The starting design was a nanobody (VHH) of 120 residues, and it had no settled way of sitting on its target, a DUF5666 domain-containing protein from a marine sediment metagenome. The target sequence may represent just one domain of that protein.

Target: MGAIRKSVTKSITAENVFTDLIQVDKGDTGSISVSGTFVATVTLQRRLDGANWRDIESYTAQTEKDFEVGEGSEIRLGVKTGDYTSGTVEARLGI

Starting nanobody: DVQLVESGGGLVQPGGSLRLSCAASGDVEDFAFSGWYRQAPGKQRELVATITHGGTIDYADSVKGRFTISRDNAKNTVYLQMNSLRPEDTAVYYCNAFYLKKDDRLKEYWGQGTLVTVSS

Here is the predicted structure of the unmutated complex.
């Protein structure tokens, strides 16, 4: 039995690139970290239906923030098509 | 804390209309965004519509042109106007909202749900 993954990360240098999804249970506190030197809009997305990603919040600078979902959710963090200009975004989601 | 209460559900004939309300009370400062979701028996909860603090609106393809989301900021209430209702719109409708709390945490709240039944 391997360790259960508690975080996902991605170094982002192009548009339409996201972390792997992470499952967040109701009432859990998730954390995000956006770091690095970049010009880009980084977006936290949520999916409830296994199909449709929805934007929750976007960040244009280095950010450390917690979030709490009210229902079990799939979450990812990344740069949407059209939202990357330059640099490297270091994106991390953890629980 | 924040409490969300849905109302406006009921039984309606196909082609009819209903207006759902999601009233927020409590620490309702710093609203970030809200949405309507629905869940039919045996199915996953699915998105219907969302609205942000800035007024950006998005709809699921299945309801575009029939449903309208809106928000009354003074009443801290989000509405879903549902027109041209179909039997496949039958579900429990839930609202959610995210608020930015004083410790800079983005927290989601859900209402209890309101049942919409579309049947002749």
């Amino acid at each position: 039995m391997g360790a259960i993954r508690k975080s996902v990360t991605k170094s982002i240098t192009a548009e339409n690139v996201f972390t792997d999804l992470i499952q967040v249970d109701k009432g859990d506190t998730g954390s995000i970290s956006v770091s690095g030197t970049f010009v880009a809009t980084v977006t936290l997305q949520r999916r409830l239906d296994g199909a449709n990603w929805r934007d929750i919040e976007s960040y244009t600078a280095q950010t450390e923030k917690d979030f709490e979902v009210g229902e079990g959710s799939e979450i990812r963090l990344g740069v949407k098509t059209g939202d990357y200009t330059s640099g490297t975004v270091e994106a991390r989601l953890g629980i | 804390d924040v409490q969300l209460v849905e109302s406006g559900g009921g039984l309606v004939q196909p082609g009819g209309s209903l207006r759902l309300s999601c009233a927020a009370s409590g620490d309702v400062e710093d609203f970030a965004f809200s949405g309507w979701y629905r869940q039919a028996p045996g199915k996953q909860r699915e998105l219907v519509a969302t609205i942000t603090h800035g007024g950006t609106i998005d709809y699921a393809d299945s309801v575009k042109g029939r449903f309208t989301i809106s928000r009354d900021n003074a009443k801290n209430t989000v509405y879903l106007q549902m027109n041209s209702l179909r039997p496949e719109d039958t579900a429990v409708y839930y609202c959610n909202a995210f608020y930015l709390k004083k410790d800079d945490r983005l927290k989601e709240y859900w209402g209890q749900g309101t049942l919409v039944t579309v049947s002749s």

Every structure and binding outcome here was computed, with no affinity measurement behind it. Residues are numbered sequentially along each chain, not by an antibody scheme. Each step mutated the current lead, the best nanobody so far, and was judged against it.

The first step made L106Y in CDR3. With the nanobody unplaced, its Leu106 had no known partners. The variant underperformed in silico. It too lacked a reliable pose, so contacts could not explain the difference, and leucine stayed.

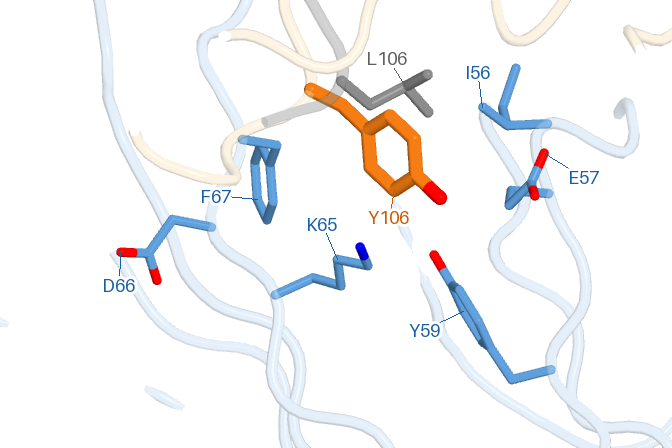
L106Y near target Glu57, Lys65 and Phe67, with the old side chain gray, the new one orange and target residues blue. Each close-up shows one of several predicted models, with close polar atoms joined by dashes; a bond that most other predictions lack is treated as absent in the text.

Next came L100Q, at another CDR3 leucine with no assignable contacts. This mutation was predicted to improve binding, and it became the current lead. The nanobody now adopted a defined pose, with its Gln100 hydrogen-bonded to target Lys65. An amide can accept a hydrogen bond from lysine, which may have helped settle this particular design, though that bond is a thin explanation for a whole pose emerging.

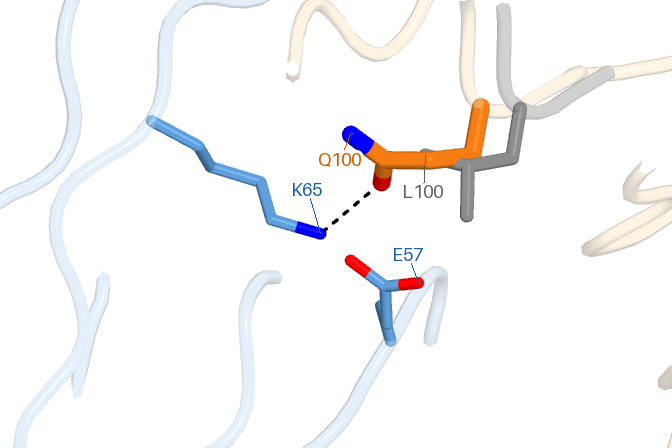
L100Q with target Glu57 and Lys65.

D104K and L106K then put positive charge into CDR3. In the lead, Asp104 grazed target Lys65 and Asp66. Leu106 packed against target Glu57 and Phe67, while its backbone hydrogen-bonded to the backbones of target Asp66 and Glu68, as neighboring strands do in a sheet. The pair came out far behind in the prediction and was dropped. No dependable pose remained. Repulsion from target Lys65 and the loss of a nonpolar side chain beside Phe67 were both plausible causes.

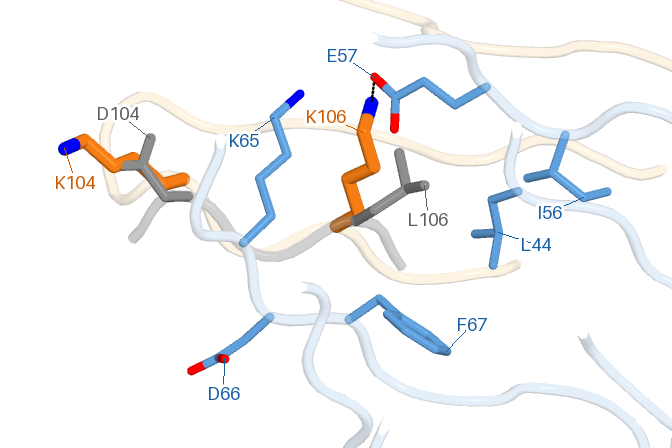
L106K and D104K with target Glu57, Lys65, Asp66 and Phe67.

The following step combined D58A in CDR2 with N96L and F98Y in CDR3. The nanobody's Asp58 formed a salt bridge with target Arg54, its Asn96 lightly touched target Arg46, and its Phe98 packed on target Arg46 and Ile56. Together the mutations were predicted to be very damaging, and none was kept. The model could no longer place the nanobody. Alanine cannot form a salt bridge, leucine has no polar group to offer arginine, and tyrosine adds a hydroxyl to a packed ring, but the blame could not be divided among them.

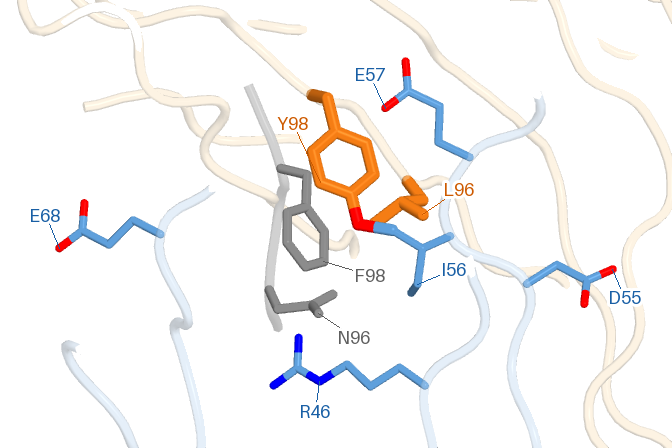
F98Y and N96L with target Arg46, Ile56 and Glu57.

L106Y was then tried in the Gln100 background, where Leu106 lay against target Glu57 and Phe67 and paired with the target's backbone. It was expected to hurt badly, so the lead stood. The defined pose vanished. Since this mutation came alone, it implicated the side chain directly: a large, rigid ring probably did not fit where two backbones had to approach closely.

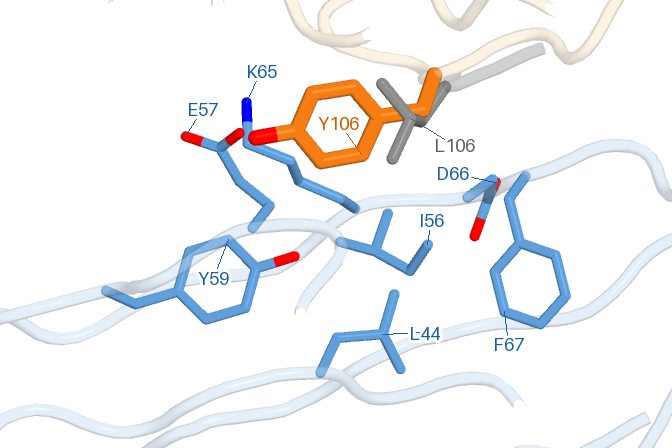
L106Y with target Leu44, Glu57, Tyr59 and Phe67.

F98L and L106I both kept nonpolar character. They replaced the nanobody's ring on target Arg46 and Ile56, and its leucine on target Glu57 and Phe67. The variant underperformed by a wide margin in silico and was set aside. It had no trustworthy pose. Leucine offers less flat surface than phenylalanine, and isoleucine branches closer to the backbone than leucine, so either change of shape could have spoiled the packing.

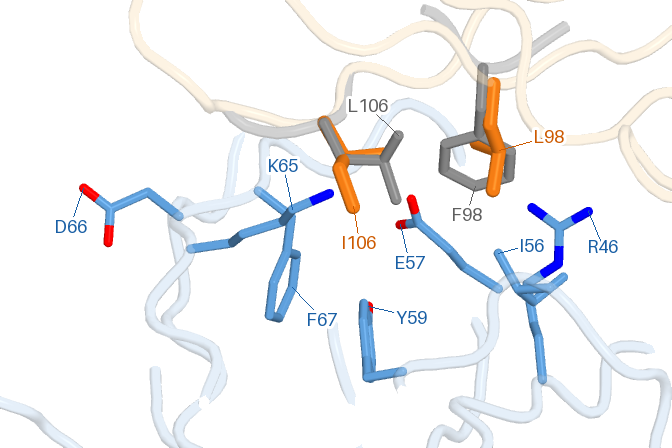
L106I and F98L with target Arg46, Ile56, Glu57 and Phe67.

Another step joined F33L in CDR1 to F98L and L106P. Both nanobody phenylalanines rested on target Ile56, and Leu106 paired with the backbone of target Asp66 and Glu68. The prediction put this combination far behind, leaving the lead unchanged. Placement again became uncertain. Proline lacks the backbone NH needed for regular strand pairing, which made it a natural suspect, although both rings on target Ile56 had also gone.

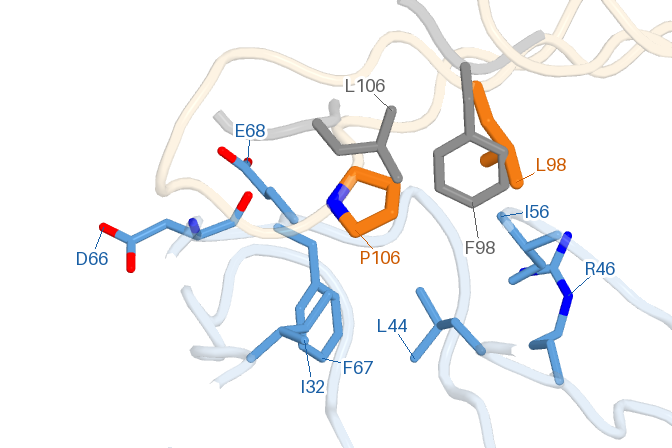
L106P and F98L, laid onto the earlier design's pose, with target Arg46, Ile56, Asp66 and Phe67.

K101T and G-for-Asp at the nearby position, D104G, changed two charged CDR3 residues. Lys101 had no lasting contact with the target, and Asp104 only brushed target Lys65 and Asp66. The pair was predicted to be advantageous and was carried forward. Thr101 stayed clear of the target, and Gly104 remained marginal. Elsewhere, the nanobody's Asn96 gained a hydrogen bond to target Arg46, and its Glu108 gained one to the backbone of target Glu71. The benefit may therefore have come indirectly, through the way the loop settled.

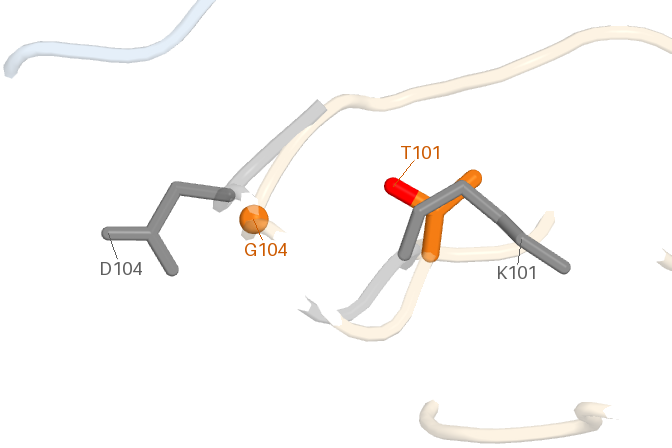
D104G and K101T, with no target residue near enough to draw.

L106V shortened the nanobody side chain that packed on target Glu57 and Phe67. On its own, it was predicted to impair binding severely, and it was discarded. No convincing pose survived. Valine is nonpolar and comfortable in strands, so those properties were apparently not enough. With the tyrosine result, this suggested a site that required something close to leucine's reach and shape.

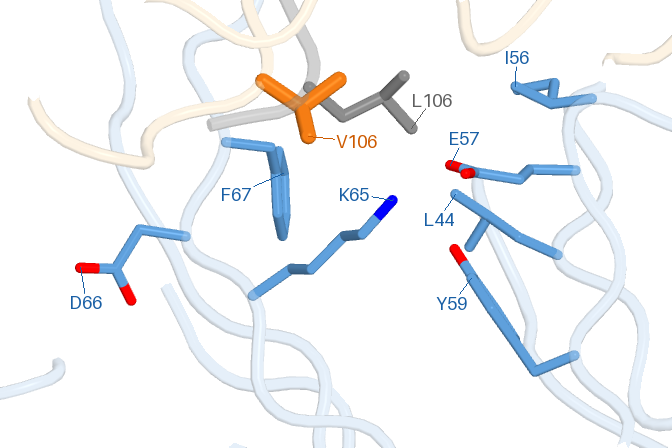
L106V with target Leu44, Glu57, Lys65 and Phe67.

L106T was next paired with K107R. Beside Leu106 and its contacts with target Glu57 and Phe67, the nanobody's Lys107 packed on target Glu68 and formed a salt bridge with it. This variant fell far behind in the prediction and went no further. Its position on the target was unresolved. Arginine preserves the charge, whereas threonine is a polar residue shaped like valine, so position 106 was the likelier cause, though K107R was not tested alone.

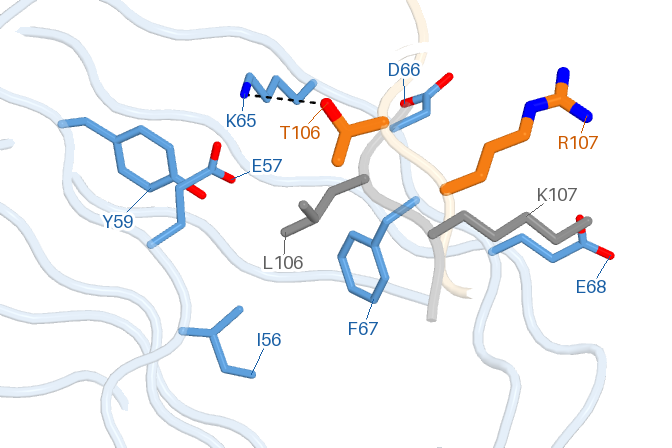
L106T and K107R with target Glu57, Phe67 and Glu68.

G104D restored the original aspartate, and E108D accompanied it. The nanobody's Gly104 skimmed target Lys65 and Asp66. Its Glu108 was much busier, forming a salt bridge with target Arg46, pairing backbones with Glu68, packing on Val69 and Gly70, and hydrogen-bonding to the backbone of Gly70 and Glu71. The variant outperformed the lead in silico and replaced it. Asp104 made only glancing contact, and Asp108 kept everything except the bond to target Glu71. The contacts did not explain the gain, though a shorter acid may have held the same salt bridge with less loss of flexibility.

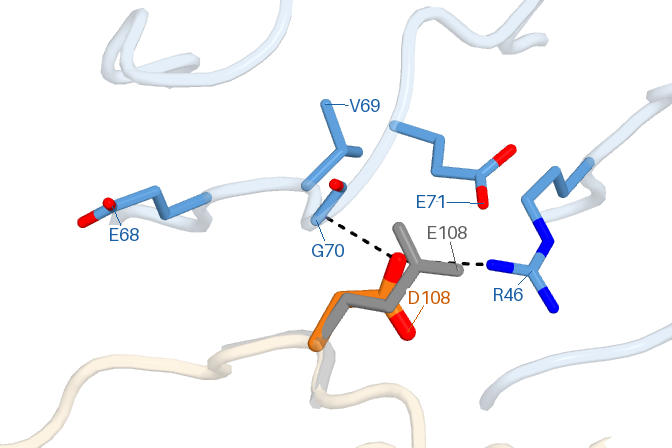
E108D with target Arg46, Glu68, Val69, Gly70 and Glu71.

S34A removed a hydroxyl from a CDR1 residue that made no steady contact with the target. It was expected to help, and it joined the lead. Ala34 did not engage the target either. Any reason probably lay within the nanobody, perhaps in better support for the neighboring Phe33.

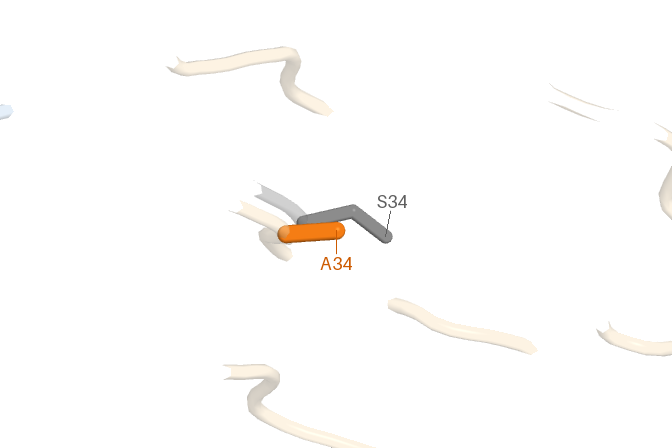
S34A, with no target residue close enough to show.

Then came T52L in CDR2, together with Y99I and Q100I in CDR3. The nanobody's Thr52 just reached target Asp55, Tyr99 had no regular partner on the target, and Gln100 held its hydrogen bond to target Lys65. The combination came out ahead in the prediction and became the current lead. Leu52 now packed on target Asp55 and Ile56, Ile99 stayed out of contact, and Ile100 grazed target Glu57. The Gln100 hydrogen bond was gone, so it had not been indispensable. Also lost were nanobody Arg105's salt bridge to target Glu68, Leu106's packing on target Glu57, and Trp110's packing on target Gly70. Added nonpolar cover on target Ile56 may have outweighed these losses, but no variant isolated T52L.

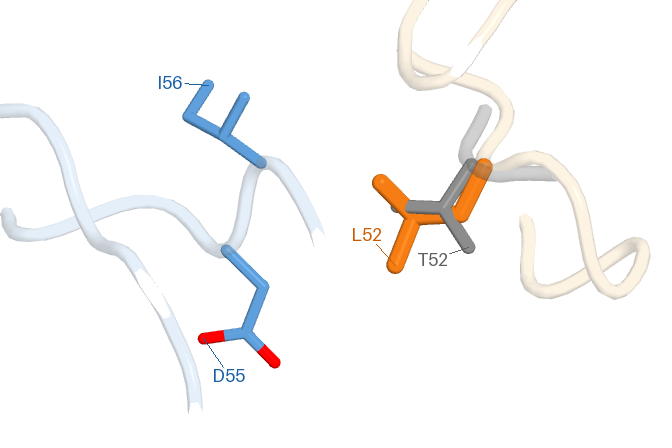
T52L with target Asp55 and Ile56.

G54S added a small side chain to a CDR2 position with no persistent target contact. It was predicted to be tolerated, performing about the same as the lead, which kept its glycine. Ser54 found no partner on the target, which probably explained its neutrality.

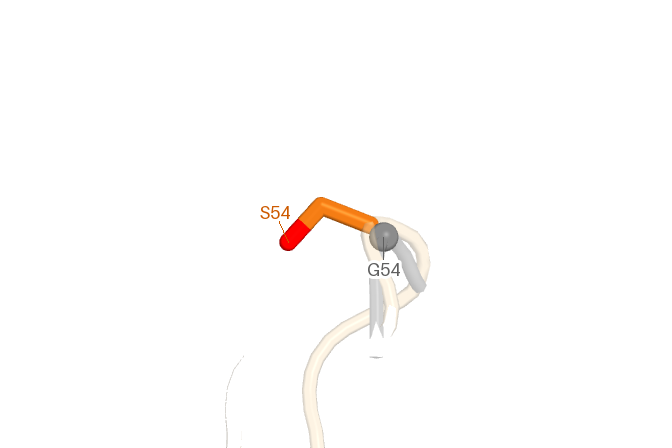
G54S, with no target residue within drawing range.

F98L was then combined with L106M. In this lead, Phe98 packed on target Arg46 and Ile56, while Leu106 packed on target Lys65 and Phe67 and paired with the backbone of Asp66 and Glu68. The mutations were predicted to impair binding greatly and were not adopted. This time a pose remained. Met106 preserved the leucine's contacts, but Leu98 lost target Arg46 and scarcely reached Ile56. The nanobody's Lys107 also lost its salt bridge to target Glu68, while its Trp110 regained packing on target Gly70. The contacts pointed toward the missing aromatic ring, without clearing methionine.

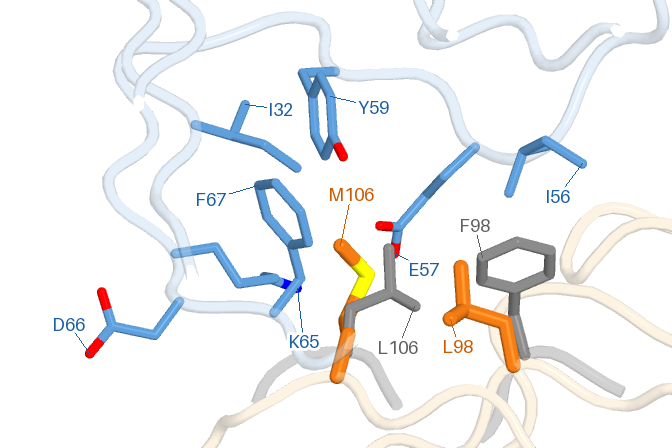
L106M and F98L with target Ile56, Lys65, Asp66 and Phe67.

F33N, I100A and D104F came together in another step. The nanobody's Phe33 packed on target Ile56, Ile100 brushed target Glu57, and Asp104 by now formed a salt bridge with target Lys65. The variant heavily underperformed in silico, and the lead was retained. Asn33 still lay on target Ile56, but Ala100 and Phe104 had no steady contacts. The nanobody's Arg105 regained its salt bridge to target Glu68 and lost packing on Asp66. Farther off, nanobody Tyr37 lost its hydrogen bond to target Arg46, and Asp58 its salt bridge to target Arg54. Such scattered losses suggested that the whole interface had loosened, perhaps because a polar amide covered Ile56 poorly or because the Lys65 salt bridge was gone.

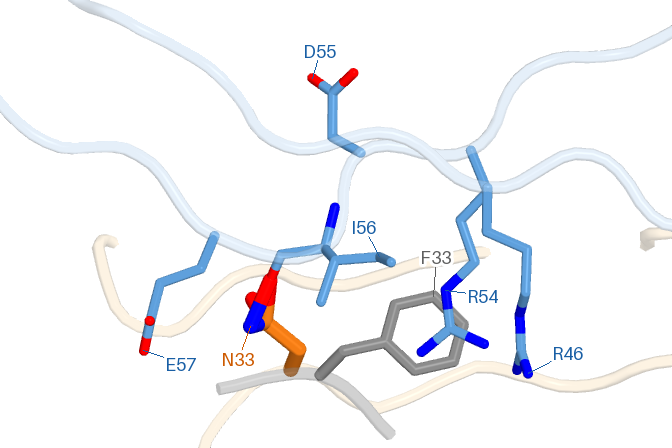
F33N with target Arg46, Arg54, Ile56 and Glu57.

The best design overall was the lead that emerged from the T52L, Y99I and Q100I step. Relative to the start, it carried S34A, T52L, Y99I, L100I, K101T and E108D. It came out far ahead of the starting nanobody in the prediction and had a confidently modelled interface.

Final nanobody: DVQLVESGGGLVQPGGSLRLSCAASGDVEDFAFAGWYRQAPGKQRELVATILHGGTIDYADSVKGRFTISRDNAKNTVYLQMNSLRPEDTAVYYCNAFIITKDDRLKDYWGQGTLVTVSS

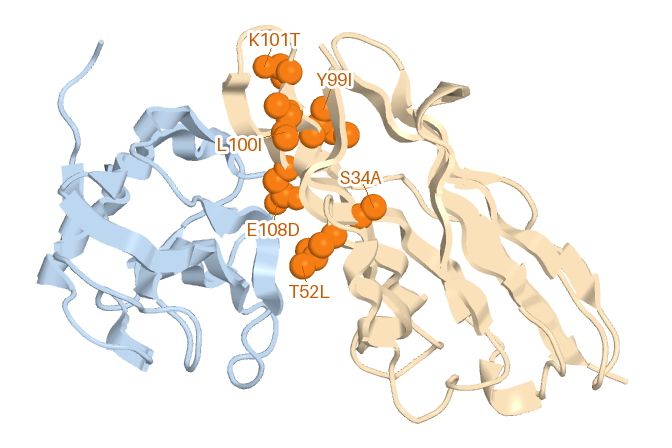
The final complex, with the target pale blue, the nanobody pale orange and the side chains that differ from the start as orange spheres.

For this target, the predictions favored a CDR3 running alongside the strand from Lys65 to Val69, with nanobody positions 106 and 108 pairing with the target's backbone. Position 106 did best as leucine, packed on target Lys65 and Phe67. Target Ile56 was best served by nonpolar cover from the nanobody's Phe33, Leu52 and Phe98, with Phe98 also lying against target Arg46.

Around that core, the favored design matched charges. Nanobody Asp58, Asp104 and Asp108 met target Arg54, Lys65 and Arg46, respectively, while nanobody Arg45, Arg105 and Lys107 met target Glu71, Asp66 and Glu68. Nanobody Tyr37 and Asn96 supplied hydrogen bonds to target Arg46, and its Tyr37 and Trp110 covered target Leu48.

The clearest predicted changes to avoid were tyrosine and valine at nanobody position 106, and every other replacement there also belonged to a losing variant. Replacing Phe33, Asp58 or Phe98 looked risky too, though that evidence came only from combined mutations. The predictions left more room at nanobody positions 34, 54, 99 and 101, which made no steady contact with the target.